Reshaping an antibody against a DUF977 family protein

Our target was a DUF977 family protein from Pseudomonadota, possibly a single domain of it, with this sequence: MPQAYYLALRQTQGSIRTETPDWQPWLIFFLRALAEQVRRLNRKVEREKLVLAALSQLSLQIVEFAREHGRITMGEAIRLTGGSRNTLKQHFRVLVEQGHLSRHGSGRGAWYEMR

The site spanned helices, strands and loops, and facing it was this starting antibody Fv: VH: DVQLQESGPSLVKPSQTLSLTCSVTGDSITSGYWSWIRKFPGNRLEYMGFVYYEGGTDYNPSLKSRISITRDTSKNQYYLDLNSVTTEDTATYYCANPRLDYWGQGTLVTVSA VL: DIVLTQSPATLSVTPGNSVSLSCRASQSINDHLHWYQQKSHESPRLLIKYASERMSGIPSRFSGSGSGTDFTLSINSVETEDFGMYFCQQRDEMIPTFGGGTKLEIK

In silico complex, binder last:
Amino acid sequence: MPQAYYLALRQTQGSIRTETPDWQPWLIFFLRALAEQVRRLNRKVEREKLVLAALSQLSLQIVEFAREHGRITMGEAIRLTGGSRNTLKQHFRVLVEQGHLSRHGSGRGAWYEMR
Amino acid sequence: DVQLQESGPSLVKPSQTLSLTCSVTGDSITSGYWSWIRKFPGNRLEYMGFVYYEGGTDYNPSLKSRISITRDTSKNQYYLDLNSVTTEDTATYYCANPRLDYWGQGTLVTVSA
Amino acid sequence: DIVLTQSPATLSVTPGNSVSLSCRASQSINDHLHWYQQKSHESPRLLIKYASERMSGIPSRFSGSGSGTDFTLSINSVETEDFGMYFCQQRDEMIPTFGGGTKLEIK
């Protein structure tokens, strides 16, 4: 445990002897401990994002749009990324194979749903 | 958590327009596809249509000539208008979010002379 | 239109027993089949997405299987809270369709 915890306790213990105890040092230390737990959870989430970052930038743009809207079409992907239709078809195929998206319809009517 | 609530009249006369409001909290209707579904007496469910993030719509072909779904993003509300109703439009009407995992509580609309 | 045929229409079961509910599609819909539960006076609740993916908070006694045209919802050791209507839904097309439902009731 860091020395900050010990120092916060000592500061709080000192102020308890007065008429107006100052709980601020212990409260600040407690809030920092909570913030650190939140940061640990965020790092676990960011490790999972590193798996997603193995995807190309085009694939990441597609997935983020589909997360926001639930669905994405080829036309939307072209407008979003500026990529060619053939390039984006390859990205969509990989995203479906990896289980990120589900492909619906066929040909020009194909659309992709966030799985 | 997303919450949806339907509101509107519970009784509508034949040939009139049924108009309902879905009020959404906990998410913005500016993103995704927002749905209307109805359940008839006898427990048959029918998906009616949706409005999506650019204001576009798509409707069940069986309702195409009578249905209109619109939205007001400043109020975070979207609307169902069903024209020229008959007693066969008596149903419980639901609104639902894009993933269809959050539904409103439903509102029973009776079409009766 | 893709027609979903659910069977049986009504299924009577003693709590503790297991049941299977059938949904058959008029054409292949891959795994684009979802299961809903609706209890009296409640809104539909999504149980299973994509034929077999259980939603968060759904008890493990619920499971789904199938692909193509034949789908099954299984409930192992039915509990009293499980009684109600069960609907399948396809989302292979932009406008979904629902099955006619199976009523699960106490025997």
């Amino acid at each position: 445990m860091p020395q900050a915890y010990y120092l916060a306790l000592r500061q709080t213990q000192g102020s308890i002897r007065t008429e107006t105890p100052d709980w601020q040092p212990w409260l600040i230390f407690f809030l920092r401990a909570l913030a650190e737990q939140v940061r640990r959870l965020n790092r676990k989430v960011e490790r999972e994002k590193l798996v997603l970052a193995a995807l190309s930038q085009l694939s990441l743009q597609i997935v983020e749009f589909a997360r926001e809207h639930g669905r994405i079409t080829m036309g939307e992907a072209i407008r979003l990324t500026g990529g060619s239709r053939n390039t984006l078809k390859q990205h969509f195929r990989v995203l479906v194979e990896q289980g990120h998206l589900s492909r619906h319809g066929s040909g020009r009517g194909a659309w992709y749903e966030m799985r | 958590d997303v919450q949806l609530q339907e509101s509107g009249p519970s009784l509508v006369k034949p040939s009139q327009t049924l108009s309902l409001t879905c009020s959404v909290t906990g998410d913005s209707i500016t993103s995704g596809y927002w749905s209307w579904i109805r359940k008839f007496p006898g427990n048959r469910l029918e998906y009616m249509g949706f409005v999506y993030y650019e204001g576009g719509t798509d409707y069940n072909p069986s309702l195409k000539s009578r249905i209109s779904i619109t939205r007001d993003t400043s109020k975070n509300q979207y609307y169902l208008d069903l024209n020229s109703v008959t007693t066969e439009d008596t149903a419980t009407y639901y609104c639902a979010n894009p993933r269809l995992d959050y539904w409103g509580q439903g509102t029973l609309v009776t079409v009766s002379a | 239109d893709i027609v979903l045929t659910q069977s049986p229409a009504t299924l009577s079961v003693t709590p503790g027993n297991s049941v299977s509910l059938s949904c058959r599609a008029s054409q292949s819909i891959n795994d684009h089949l979802h299961w809903y539960q609706q209890k009296s006076h409640e809104s539909p609740r999504l149980l299973i997405k994509y034929a077999s993916e259980r939603m968060s908070g759904i008890p493990s006694r619920f499971s789904g299987s199938g692909s193509g045209t034949d789908f099954t919802l299984s409930i192992n050791s039915v509990e009293t809270e499980d009684f109600g209507m069960y609907f399948c839904q396809q989302r292979d097309e932009m406008i979904p369709t629902f099955g006619g439902g199976t009523k699960l009731e106490i025997k």

We'll write H: and L: for the antibody's heavy and light chains, each numbered sequentially, and leave target residues unprefixed. Every structure and binding effect here was computed, and none was measured. Each mutant was built on the best design so far, our baseline.

We began with H:Y33->G/H:Y53->R/L:H32->L. H:Y33 rested against R71, H:Y53 lay against F65 and H69 while hydrogen-bonding to E76, and L:H32 hydrogen-bonded to S102 and H104. Bearing these swaps, the binder was predicted to bind far less strongly. No reliable pose emerged, perhaps because three interface rings vanished at once.

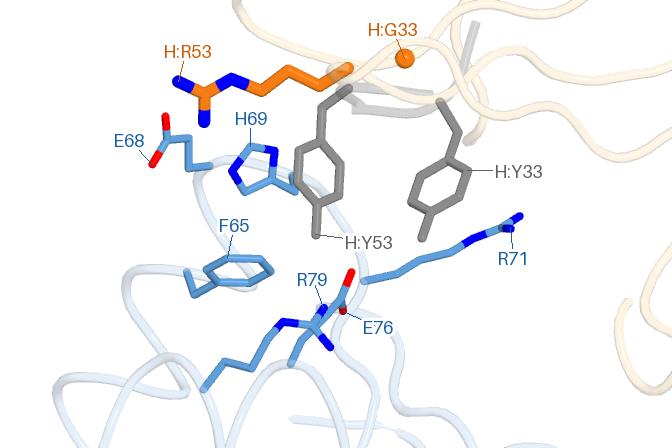
H:Y53->R/H:Y33->G overlaid on the baseline pose near F65, H69, R71 and E76, with old side chains gray, new ones orange and target residues blue. Throughout, dashed lines are the polar contacts of just the one model drawn; only those that persist from model to model count as bonds in the text.

In L:H32->N/L:Y50->W, the same histidine changed along with a tyrosine that touched S102 and R115 and hydrogen-bonded to E113. Carrying this pair, the binder was expected to bind worse than the baseline. Its placement was uncertain, though tryptophan may have fitted poorly where tyrosine's hydroxyl had reached E113.

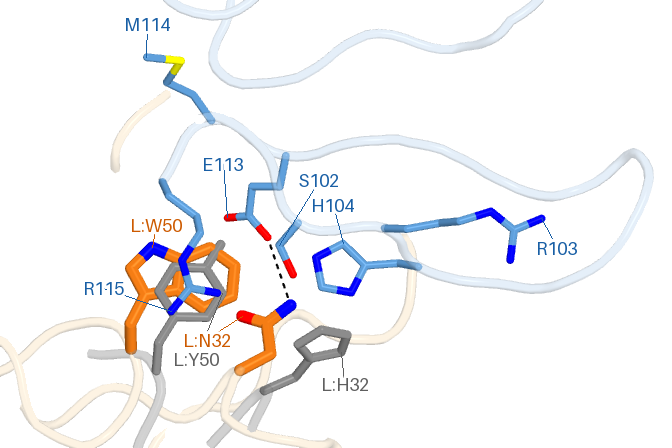
L:Y50->W/L:H32->N beside S102, H104, E113 and R115.

Next, H:T30->S/L:K49->F replaced a threonine that grazed H69 and a framework lysine that grazed R115. This mutant's predicted affinity probably stayed level with the baseline, and it was not kept. The serine still brushed H69, and the phenylalanine found no lasting contact. New contacts elsewhere brought no evident benefit.

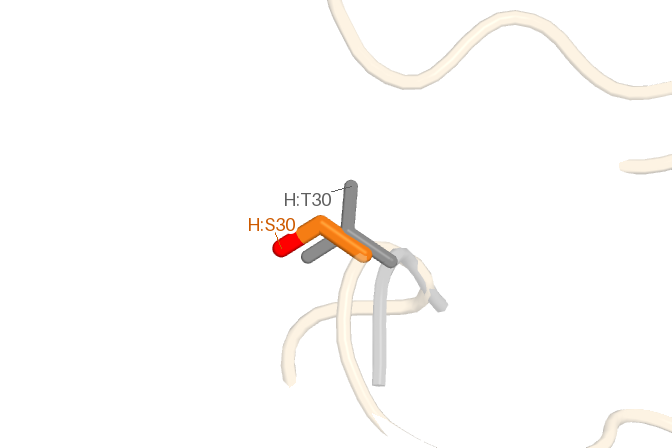
H:T30->S, with no target residue near enough to draw.

H:Y53->K/L:D92->Q changed the tyrosine against F65, H69 and E76, plus an aspartate that skimmed H104, G105 and W111. With these swaps, modelled binding was far weaker, and the pose was unresolved. Lysine might seem a natural partner for E76, but a flexible, charged chain is probably a poor substitute for a ring against F65.

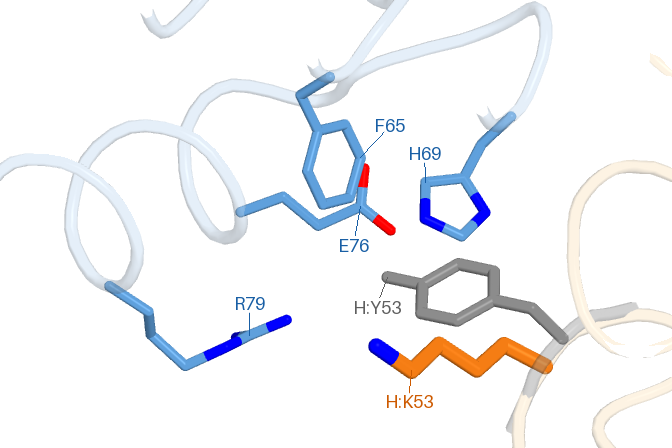
H:Y53->K overlaid on the baseline pose near F65, H69 and E76.

Now consider H:Y33->K/L:Y50->F/L:E53->K. The old residues supplied, respectively, packing against R71, a hydrogen bond to E113 and a salt bridge to R115. Carrying all three swaps, the binder was predicted to bind far worse than the baseline. There was no dependable pose, but placing lysines near two arginines plausibly caused repulsion, and phenylalanine had no hydroxyl for E113.

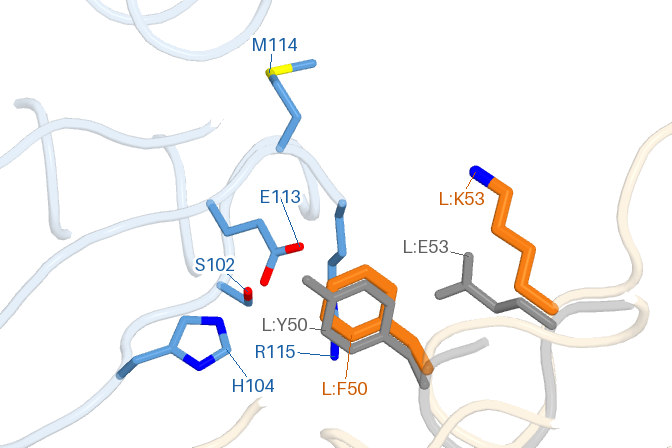
L:Y50->F/L:E53->K near S102, E113 and R115.

H:T30->S/H:Y52->D/L:D92->E involved the threonine near H69, a tyrosine without a stable contact, and the aspartate skimming H104, G105 and W111. This mutant's computed affinity probably rose far above the baseline, and it became the new one. L:E92 lay against H104, hydrogen-bonded to the G105 backbone, and used its own backbone to bond with W111. Glutamate's extra carbon may have supplied the reach. Neither heavy-chain swap added a contact, but we cannot assign credit to any one of the three.

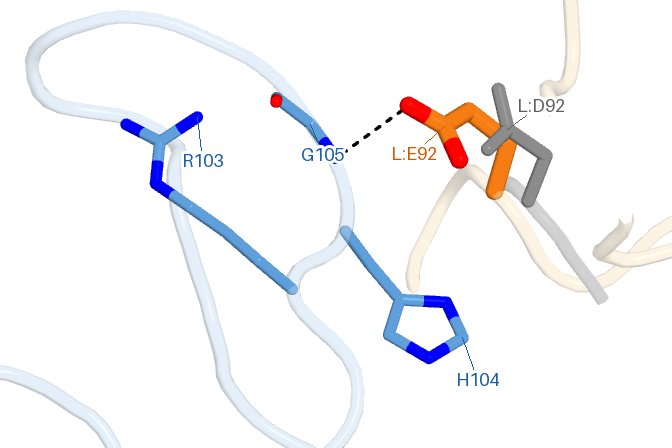
L:D92->E beside R103, H104 and G105.

From there came L:H32->N/L:R91->T. Both old residues hydrogen-bonded to H104, the arginine through its backbone, and the arginine also formed a salt bridge with E113. Bearing these swaps, the binder was expected to bind less strongly. Both H104 bonds survived, and the asparagine reached the R103 backbone. The missing salt bridge, the smaller side chain against H104, or both could explain the drop.

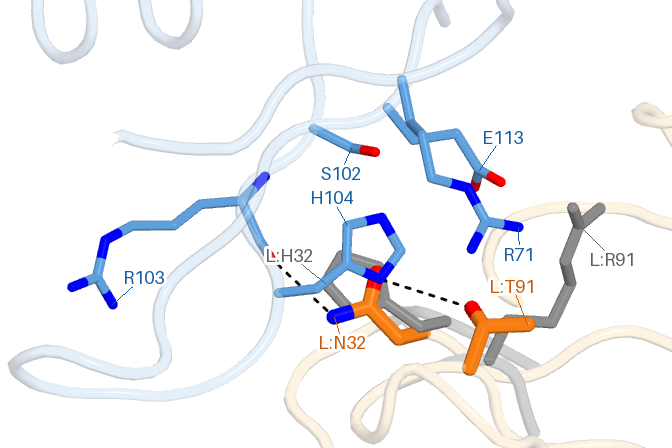
L:H32->N/L:R91->T near R103, H104 and E113.

H:F50->Y/H:P98->G/L:H32->N altered a phenylalanine that brushed R71, a proline with no steady partner, and again the histidine against H104. Carrying these, the binder was predicted to bind like the baseline, which stayed in place. H:Y50 still only brushed R71, the H:G98 backbone hydrogen-bonded to that arginine, and L:N32 bonded to S102 and the R103 backbone. Gains and losses may have cancelled.

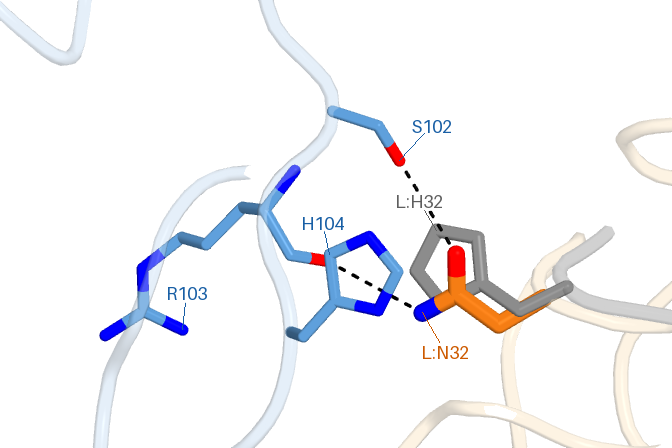
L:H32->N beside S102, R103 and H104.

H:Y53->R/L:E92->Y exchanged the tyrosine at F65, H69 and E76 and the glutamate at H104, G105 and W111. Predicted affinity probably sank far below the baseline. Without a trustworthy pose, we can only suspect that the swaps disturbed both sides of the site.

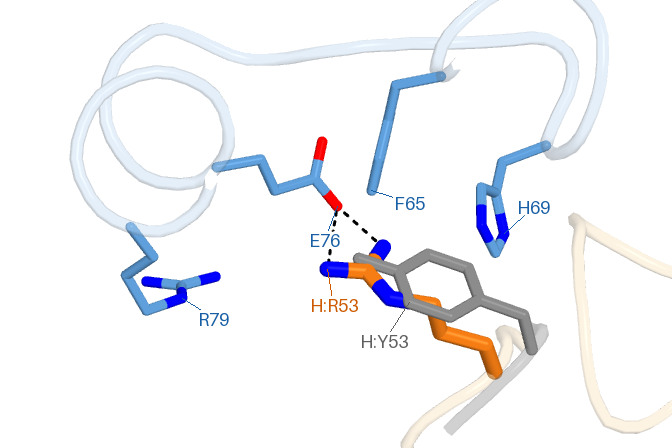
H:Y53->R near F65, H69, E76 and R79.

Then H:F50->Y/H:P98->G revisited the phenylalanine near R71 and the unengaged proline. Bearing just these two swaps, the binder was predicted to bind more strongly, and it became the baseline. H:Y50 now hydrogen-bonded to R71, H:D52 formed a salt bridge with it, and H:Y33 settled against G70. The glycine made no steady contact, but may have let its loop relax.

The gain came even though H:E54 approached the like-charged E76, L:R91 lost its bridge to E113, and L:E92 lost its packing against H104. This pair had merely broken even alongside L:H32->N, suggesting that histidine was the better residue there.

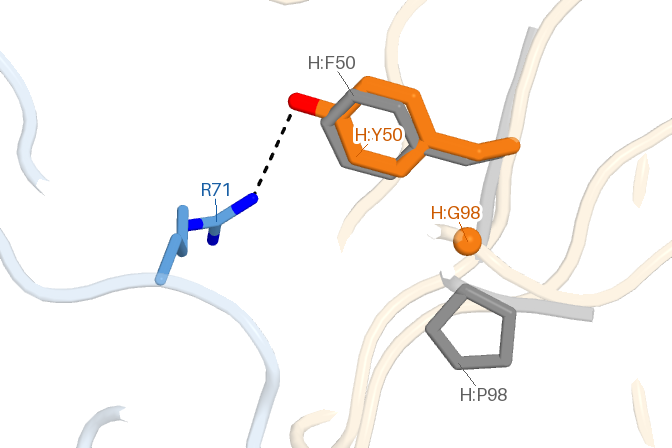
H:F50->Y/H:P98->G beside R71.

H:Y53->G/L:D31->Y replaced the tyrosine against F65 and H69 and an aspartate salt-bridged to R115. Carrying them, the binder was expected to bind far worse than the baseline. It could not be placed reliably. Glycine offers no side chain to pack and tyrosine no charge for R115, so either swap could have contributed.

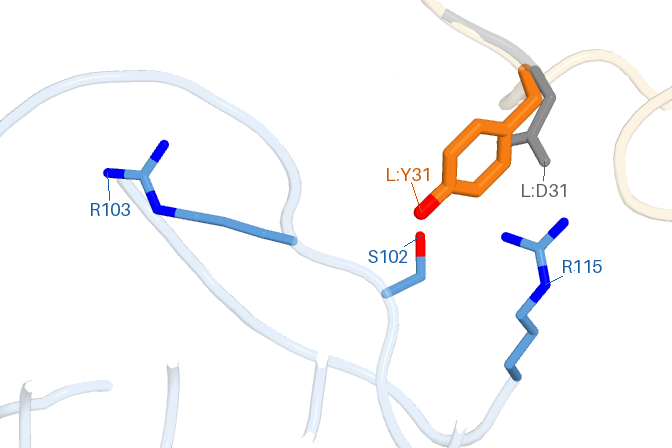
L:D31->Y overlaid on the baseline pose near S102, R103 and R115.

In H:Y33->G/L:H32->D/L:E93->G, the outgoing tyrosine touched G70, the histidine bonded to S102 and H104, and the glutamate grazed W111. This mutant's computed affinity probably fell far below the baseline. Its pose remained unclear; lost ring packing and loops loosened by glycine were both plausible causes.

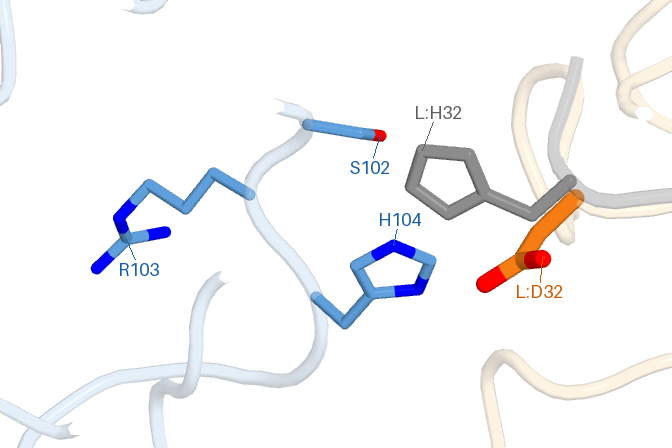
L:H32->D overlaid on the baseline pose near S102, R103 and H104.

Take H:G32->R/H:D52->N. The glycine's backbone hydrogen-bonded to E68 and H69, and the aspartate paired with R71. With these swaps, the binder was predicted to bind far less strongly. The new arginine bonded to the R67 and E68 backbones, but R71 lost both its salt bridge and its bond to H:Y50. Added bulk may have shifted the loop, and neutral asparagine probably held R71 poorly.

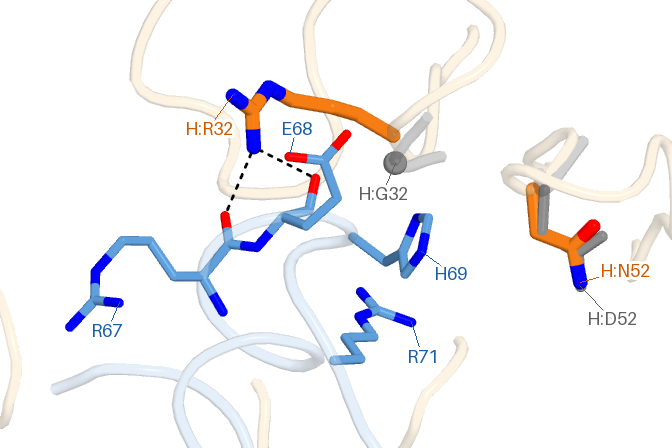
H:G32->R/H:D52->N among R67, E68, H69 and R71.

H:G32->F/H:Y53->K/L:E92->Y altered that same glycine, the tyrosine at F65, H69 and E76, and the glutamate bonded to G105 and W111. Carrying this trio, the binder was expected to bind far worse than the baseline. No convincing pose appeared, but the new rings may have crowded close backbone contacts while lysine gave up the tyrosine's packing.

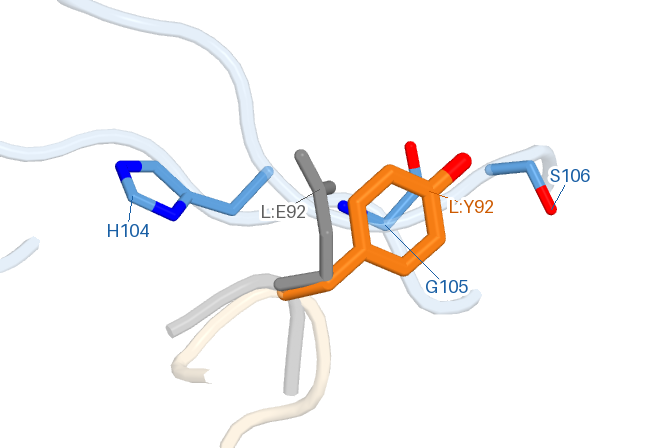
L:E92->Y beside H104, G105 and S106.

H:S30->H/H:D52->S/H:Y53->S changed the serine brushing H69, the aspartate paired with R71, and the tyrosine at F65, H69 and E76. This mutant's modelled affinity probably sank far below the baseline. Of the new residues, only H:S53 held a contact, a hydrogen bond to H69. That bond and a restored bridge from L:R91 to E113 apparently could not replace the ring and the negative charge.

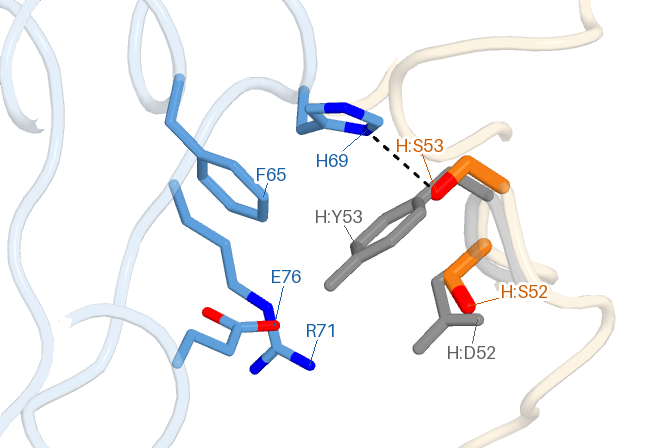
H:Y53->S/H:D52->S near F65, H69, R71 and E76.

The best design therefore carried H:T30->S/H:F50->Y/H:Y52->D/H:P98->G/L:D92->E. It was predicted to bind far better than the start, with a confidently modelled interface, and had this sequence: VH: DVQLQESGPSLVKPSQTLSLTCSVTGDSISSGYWSWIRKFPGNRLEYMGYVDYEGGTDYNPSLKSRISITRDTSKNQYYLDLNSVTTEDTATYYCANGRLDYWGQGTLVTVSA VL: DIVLTQSPATLSVTPGNSVSLSCRASQSINDHLHWYQQKSHESPRLLIKYASERMSGIPSRFSGSGSGTDFTLSINSVETEDFGMYFCQQREEMIPTFGGGTKLEIK

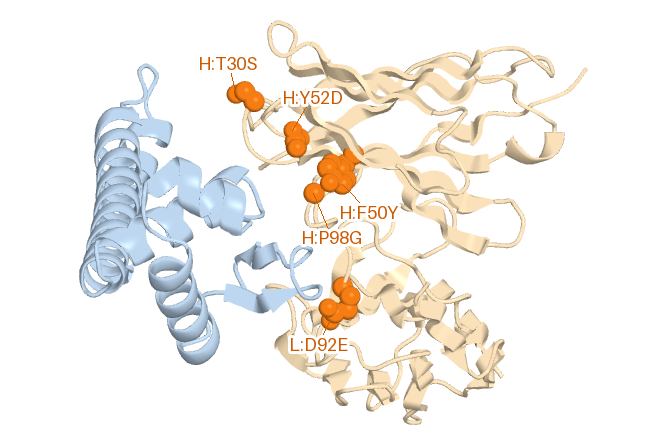
The final complex, with the target pale blue, the binder pale orange and side chains changed from the start as orange spheres.

So what did this target want? On the heavy chain, the predictions favored a tyrosine at H:53, lying against F65 and H69 and bonding to E76, and a hydroxyl at H:50 and an acid at H:52 to hold R71. They also favored keeping the H:Y33 ring and the tiny H:G32, whose backbone met E68 and H69.

On the light chain, they favored acids at L:31 and L:53 around R115, histidine at L:32 against H104, tyrosine at L:50 reaching E113, and glutamate at L:92 reaching G105. They argued against trading away interface rings, adding bulk at close backbone contacts, and removing acids or adding positive charge near R71 and R115. Because the swaps came in groups, most of these single-position preferences remained inferences.